The binder covers a lysine-rich patch of helices and loops on a bacterial Tox-ART-HYD1 domain-containing protein, where a valine, a proline and a tyrosine lie among polar neighbors. Every structure and outcome here comes from a model's prediction, not from an experiment.

The target, possibly a single domain of the protein: MGGDTGKQSLYHYTNEKGANGIFDSNQLNPSLKANNPKDVRYGDGQYLSDIAPETKTPAQLAKQFINVPNKYKYTHYVEIDVSGLEVIKGRDGVFVIPNETALDLIGRIVRSGKVGGK

The starting design, a three-helix minibinder of 66 residues: SVDDEYLRAFDRAVKSGSMALAELAFVRYMALEVAAGKSPVSDEEYDEMFSNMIDSFREARELLQQ

Folding the sequences together gives this model.
């Protein structure tokens, strides 16, 4: 019986403004069908990825997430401990926590930084 | 690559503030992908990709103007 915590983490990708907003509030807002149907293919909730920020460039992430390369949209990441939360796989590289409200990130932020950094 | 050519053209459009150039870069990108052997996307997927490009242009312009 190890000290293995069963820790489970996923990444939220955003731009600098979005990352700053997350740190200012310690919350991750859900994507909601009522606001933008194209952002919620797998239901209302917080959208995350298992793709590690060291493995892809911002343009590659954009191609993965919105099917068009882009250097501006996914420049920052926040690694979030999702232990104890319901996480549903939508497709390769895309997961959702079903939710209609903000996710409290206090005690859940593992690390953050720029995509393509060390 | 077709991606790299698009990224350069999109970057030029963003820096110049020209949505028209961004739209041109996108249309060329979609055409070059098909010419390179990719299956054409549906009209619905095309419209979604185009909308994602427009949103990205606006976001990039906002970042440059900080």
């Amino acid at each position: 019986m190890g000290g293995d915590t069963g820790k489970q983490s996923l990444y939220h990708y955003t731009n600098e403004k979005g990352a700053n907003g997350i740190f200012d509030s310690n919350q991750l807002n859900p994507s909601l069908k009522a606001n933008n149907p194209k952002d919620v293919r797998y239901g209302d909730g917080q959208y995350l990825s298992d793709i590690a920020p060291e493995t892809k460039t911002p343009a590659q992430l954009a191609k993965q997430f919105i099917n068009v390369p882009n250097k501006y949209k996914y420049t920052h990441y926040v690694e979030i401990d999702v232990s104890g939360l319901e996480v549903i796989k939508g497709r390769d590289g895309v997961f959702v926590i079903p939710n209609e409200t903000a996710l409290d990130l206090i005690g859940r932020i593992v690390r953050s930084g720029k995509v393509g950094g060390k | 690559s077709v991606d790299d050519e698009y990224l350069r053209a999109f970057d030029r459009a963003v820096k110049s503030g020209s949505m028209a150039l961004a739209e041109l870069a996108f249309v060329r990108y979609m055409a070059l992908e098909v010419a390179a052997g990719k299956s054409p996307v549906s009209d619905e997927e095309y419209d979604e990709m185009f909308s994602n490009m427009i949103d990205s242009f606006r976001e990039a312009r906002e970042l440059l103007q900080q």

Each step mutates the template, meaning the best binder so far. Mutated residues are always the binder's, and the partners they touch are the target's.

Q: The Phe26→Trp + Tyr29→Ile variant and the template are predicted to bind about equally. True or false?

A: False; predicted binding is far worse, and the model cannot place the variant with confidence. In the template's second helix, Phe26 grazes target Val68 and Tyr29 rests on Pro69. Added bulk at one position or lost reach at the other could be responsible.

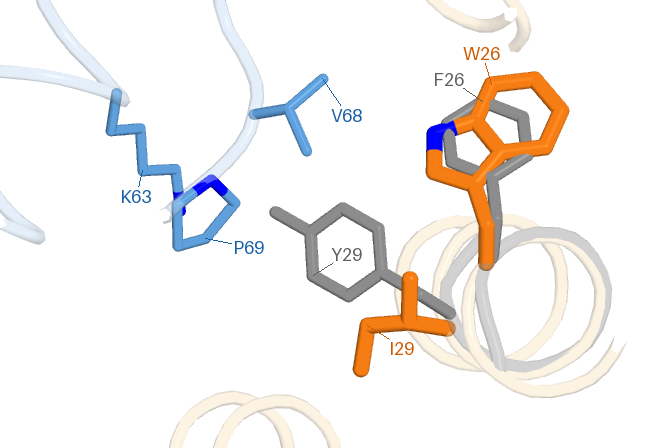
Phe26→Trp + Tyr29→Ile overlaid on the template's pose near target Lys63, Val68 and Pro69, with old side chains gray, new ones orange and target residues blue. Here and below, any dashes link polar atoms that lie close in one sampled model; a bond that most other predictions lack is treated as absent in the text.

Q: Should we prioritize Ser56→Phe when choosing binders to make?

A: No; predicted binding falls. Ser56, in the third helix, hydrogen-bonds to target Asn70. Phenylalanine lies against Ile66, Val68, Asn70 and Lys73 but cannot make that bond, and binder Leu7 loses touch with Asn70. The extra packing apparently does not compensate.

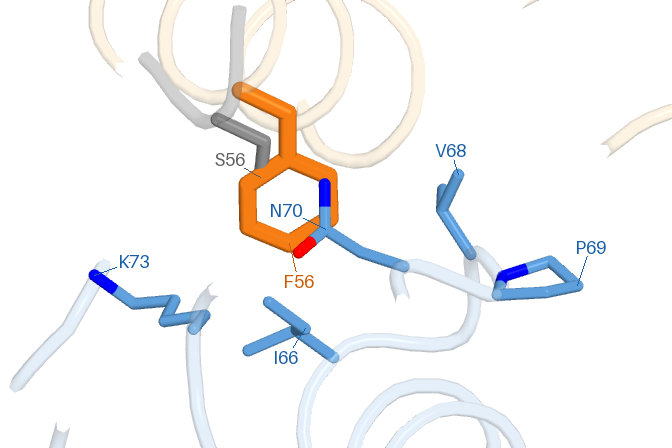
Ser56→Phe beside target Ile66, Val68, Pro69, Asn70 and Lys73.

Q: Is Val14→Ala + Phe26→Met predicted to bind more strongly or more weakly than the template?

A: Much more weakly, with no reliable placement. Val14, in the first helix, ordinarily leans on target Tyr72, while Phe26 only brushes Val68. Both replacements remove hydrophobic bulk, and their effects cannot be separated here.

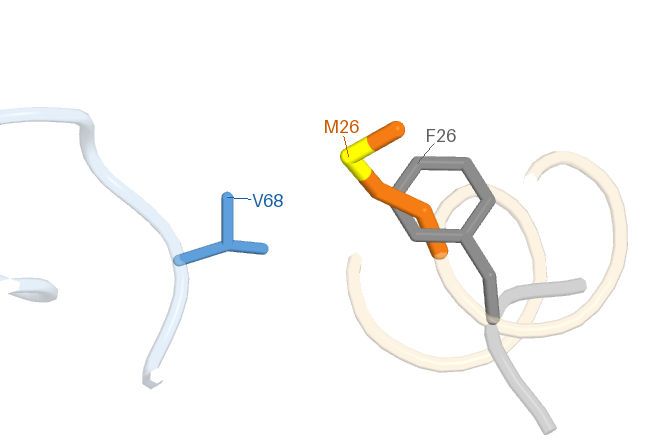
Phe26→Met beside target Val68.

Q: Would you tell me whether Met49→Arg is a predicted improvement?

A: No, it is a large step backward, leaving the binding pose uncertain. Met49, in the third helix, packs against target Asn67 and Val68. This template does not seem to accommodate arginine there, but without a trustworthy pose we cannot see why.

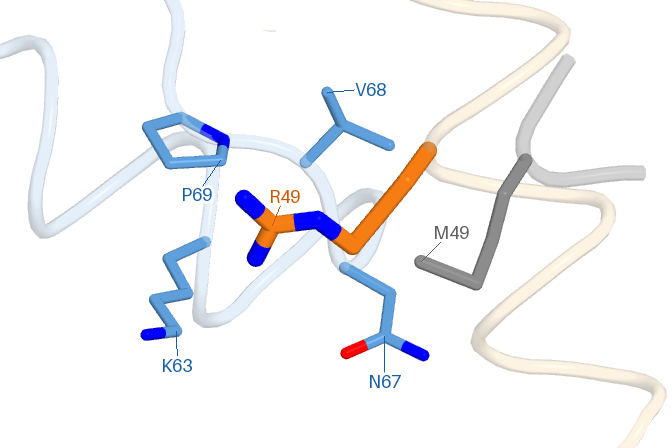
Met49→Arg overlaid on the template's pose near target Lys63, Asn67, Val68 and Pro69.

Q: Ala60→Lys + Glu62→Pro leaves predicted binding about the same. True or false?

A: False; it is predicted to bind worse. Lys60 touches target Tyr72 as alanine does, and position 62 has no lasting partner either way. The pose shifts, bringing binder Tyr29 onto Val68 and Glu48 onto target Lys38, but breaking the bond from binder Asn52 to the Ile66 backbone and the salt bridge from binder Glu59 to Lys73. Proline may distort the third helix, or lysine may suit this positive surface poorly.

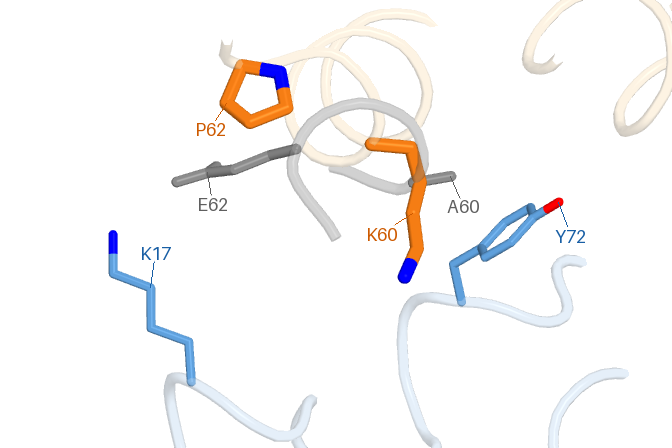
Ala60→Lys + Glu62→Pro with target Lys17 and Tyr72.

Q: Does Tyr6→Phe + Ala60→Gly deserve priority?

A: Yes; predicted binding rises, and this becomes the template. Phe6, in the first helix, keeps tyrosine's packing on target Val68 and Pro69, while Gly60 almost loses touch with Tyr72. Binder Phe10 now reaches Asn70, although binder Lys15 approaches the like-charged Lys71. Shedding a hydroxyl beside nonpolar residues may help, as may making room near Tyr72; neither mutation can claim the gain alone.

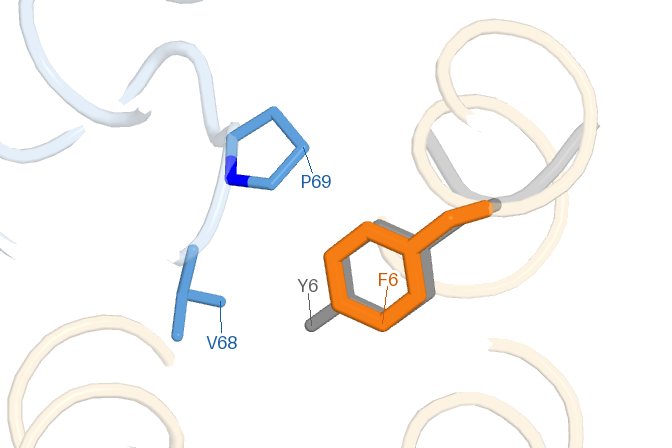
Tyr6→Phe against target Val68 and Pro69.

Q: Is Asn52→Ser a stronger or weaker binder in the prediction?

A: Far weaker. Asn52, in the third helix, both packs on target Ile66 and hydrogen-bonds to its backbone. Serine keeps only the packing, which suggests it is too short to reach a polar partner.

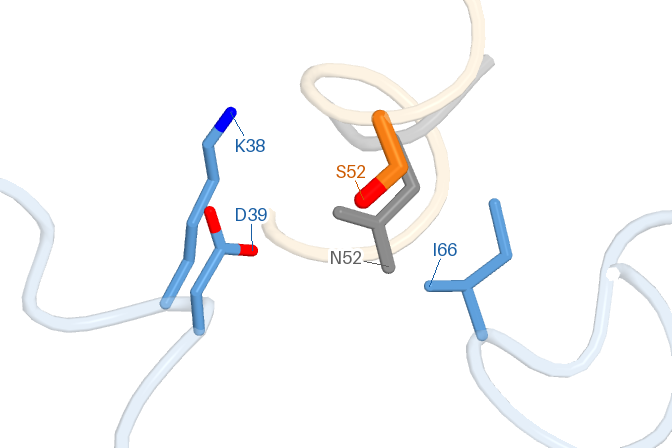
Asn52→Ser near target Lys38, Asp39 and Ile66.

Q: Is Phe10→Tyr + Met49→Gln expected to improve on the template?

A: No, it is a step backward. Tyr10 still lies on target Asn70 and Tyr72, and Gln49 on Asn67 and Val68. Binder Asp11 even gains contact with Lys71, and Asn52 a hydrogen bond to target Lys38. These contacts do not explain the decline, though both mutations put polar groups where nonpolar ones pack.

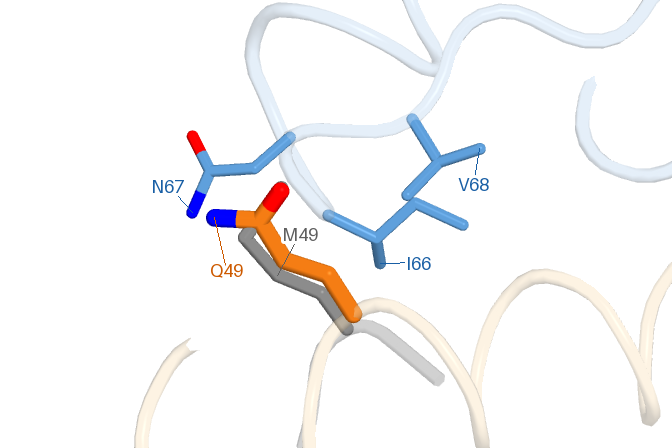
Met49→Gln beside target Ile66, Asn67 and Val68.

Q: Tyr29→Thr and the template are modelled as roughly equal binders. True or false?

A: False; the variant is far worse, and the model settles on no dependable pose. Tyr29 extends from the second helix to target Pro69. Threonine, like the earlier isoleucine, is shorter and branched near the backbone, so the ring's reach and flat face probably matter.

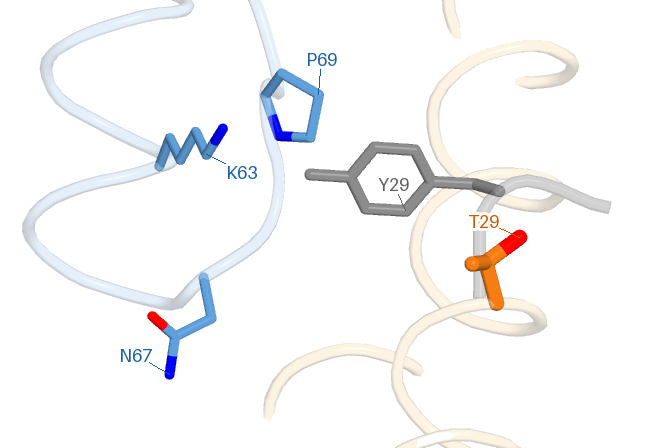
Tyr29→Thr near target Lys63, Asn67 and Pro69.

Q: Should Ser56→Tyr + Gly60→Ala move up our list?

A: No; predicted binding falls sharply. Tyr56 packs against target Ile66, Asn70 and Lys73 but gives up serine's hydrogen bond to Asn70. Ala60 restores packing on Tyr72, while binder Phe10 leaves Asn70. Both rings tried at position 56 lose the same bond, a plausible cost, though the alanine may contribute.

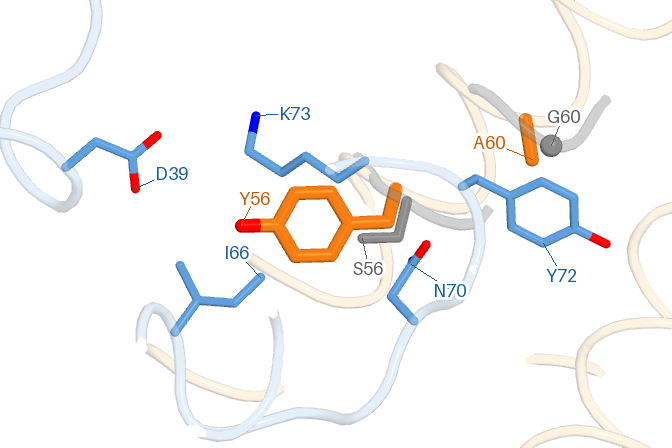
Ser56→Tyr + Gly60→Ala with target Asp39, Ile66, Asn70, Tyr72 and Lys73.

Q: Does Phe6→Leu + Leu7→Glu strengthen or weaken predicted binding?

A: It weakens it greatly, and the binder's position becomes uncertain. In the template, Phe6 covers target Val68 and Pro69, and Leu7 meets Ala59, Pro69 and Asn70. Removing a ring and introducing a charge together probably spoils this largely nonpolar contact.

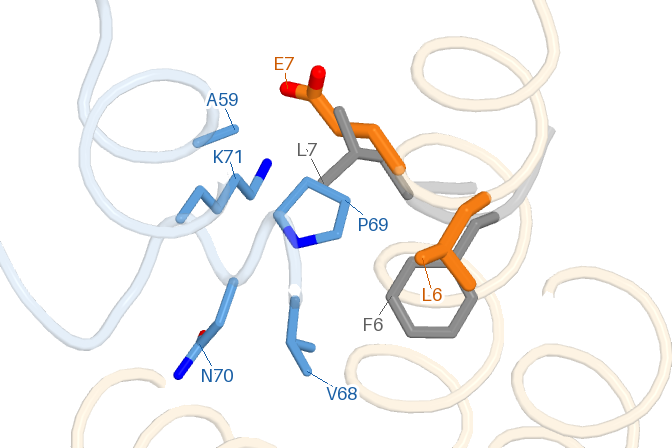
Phe6→Leu + Leu7→Glu near target Ala59, Val68, Pro69, Asn70 and Lys71.

Q: Could you say whether Glu48→Asp + Met49→Leu is a predicted improvement?

A: No, it is a large step backward. The shorter Asp48 touches target Lys38 instead of forming glutamate's salt bridge with Arg41. Leu49 keeps Val68 but loses Asn67. Despite new packing elsewhere, binder Glu45 and Asn52 lose hydrogen bonds to Asn67 and the Ile66 backbone. This stretch of the third helix seems to need reach.

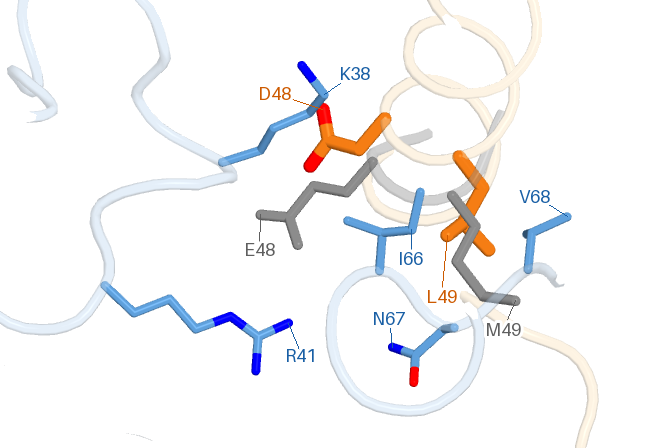
Glu48→Asp + Met49→Leu with target Lys38, Arg41, Ile66, Asn67 and Val68.

Q: On the current template, Met49→Arg leaves predicted binding about the same. True or false?

A: False; it is predicted to bind better and becomes the template. Arg49 keeps methionine's contact with target Asn67 and gives up Val68, which hardly explains a gain. The same mutation fares very badly before Tyr6→Phe + Ala60→Gly, so its predicted effect depends on the surrounding sequence.

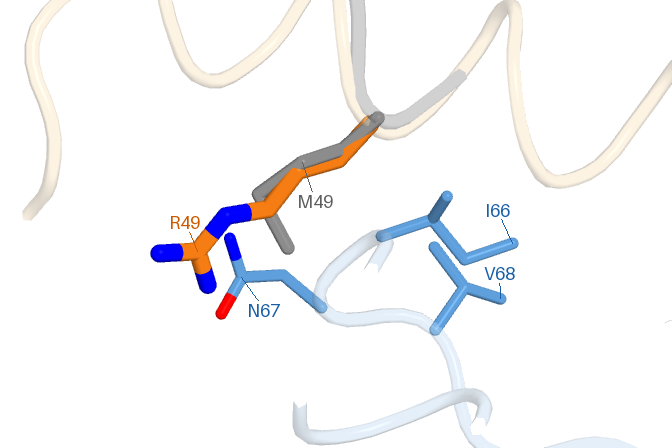
Met49→Arg beside target Ile66, Asn67 and Val68.

Q: Should we prioritize Phe6→Tyr + Leu32→Gln?

A: No; predicted binding drops steeply. Tyr6 still covers target Val68 and Pro69, and position 32, in the second helix, has no steady partner before or after. Packing rearranges: binder Phe10 leaves Asn70 and Met53 leaves Val68, while Arg49, Ser56 and Leu63 gain contacts. The restored hydroxyl may be unwelcome, or glutamine may unsettle the binder's own fold.

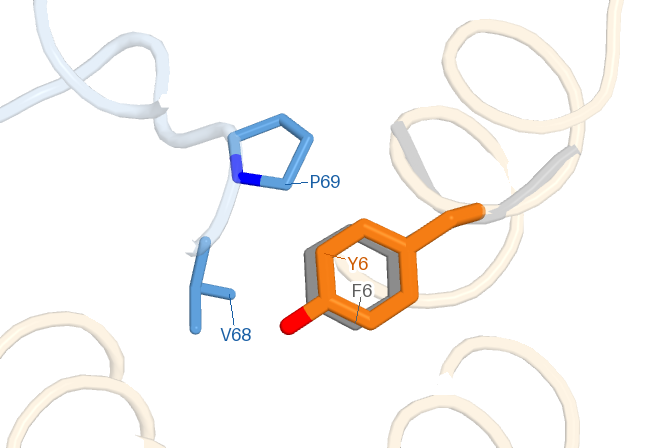
Phe6→Tyr against target Val68 and Pro69.

Q: Is Leu24→Ala + Asn52→Tyr a stronger or weaker predicted binder?

A: Stronger, and it becomes the template. Tyr52 gives up asparagine's bond to the target Ile66 backbone but keeps the packing, lies along target Lys38, and hydrogen-bonds to both the Lys38 backbone and Asp39. Binder Ser51 also bonds to that lysine, and Arg49 replaces Met53 against Val68. Tyrosine's reach is the likelier explanation, since position 24, in the second helix, has no regular target contact either way, but the two are not tested apart.

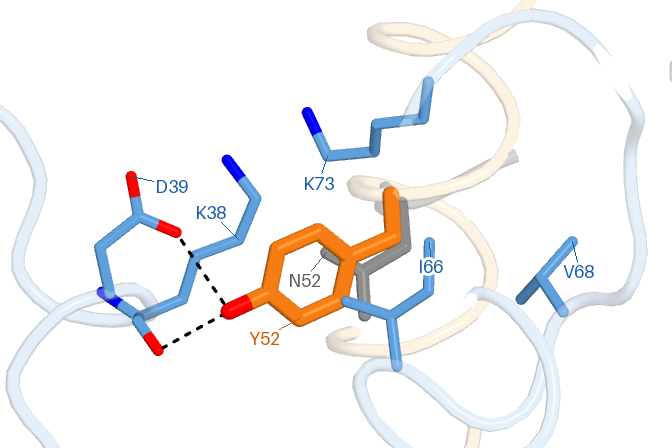
Asn52→Tyr among target Lys38, Asp39, Ile66, Val68 and Lys73.

Q: Would you tell me whether Val14→Ala is predicted to improve on the template?

A: No, it is a large step backward. Alanine still touches target Tyr72, binder Ser56 gains packing on Asn70, and binder Lys15 moves away from Lys71. Nothing there looks harmful, so we can only infer that valine's larger surface supports the tyrosine better.

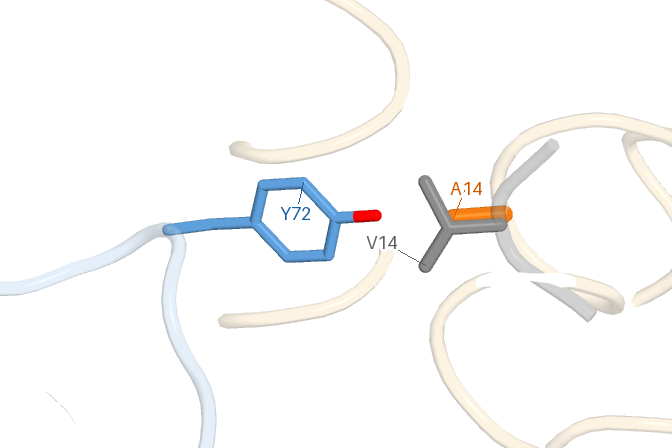
Val14→Ala beside target Tyr72.

The best design carries Tyr6→Phe + Leu24→Ala + Met49→Arg + Asn52→Tyr + Ala60→Gly. It has a confidently modelled interface and is predicted to bind far better than the start.

Its sequence: SVDDEFLRAFDRAVKSGSMALAEAAFVRYMALEVAAGKSPVSDEEYDERFSYMIDSFREGRELLQQ

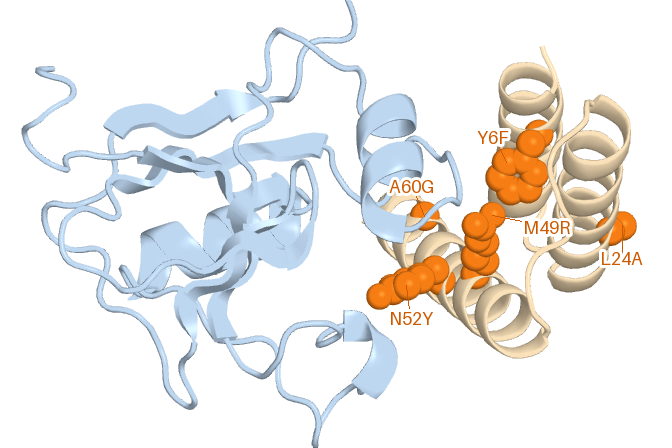
The final complex, with the target pale blue, the binder pale orange and side chains that differ from the start as orange spheres.

What does this target want? The predictions favor hydrophobic cover over its loop from Val68 to Tyr72: binder Phe6, Leu7 and Tyr29 around Pro69, with Phe10 and Val14 against Tyr72. Along the third helix, they favor a small hydrogen-bonding serine at 56 and a side chain at 52 long enough to reach polar partners, as tyrosine does. Arg49 is favored only in the later background, and Gly60 only as tested alongside Phe6.

Acidic binder residues meet the target's positive charges: Asp3 and Glu33 pair with Lys63, Asp11 with Lys71, Glu45 and Glu48 with Arg41, Asp55 with Lys38, and Glu59 with Lys73, though none is tested alone.

The predictions argue against shrinking binder positions 14, 29 or 52 and against rings at 56. Less certainly, because these come in pairs, they discourage a charge at 7, a shorter acid at 48 and proline in the third helix.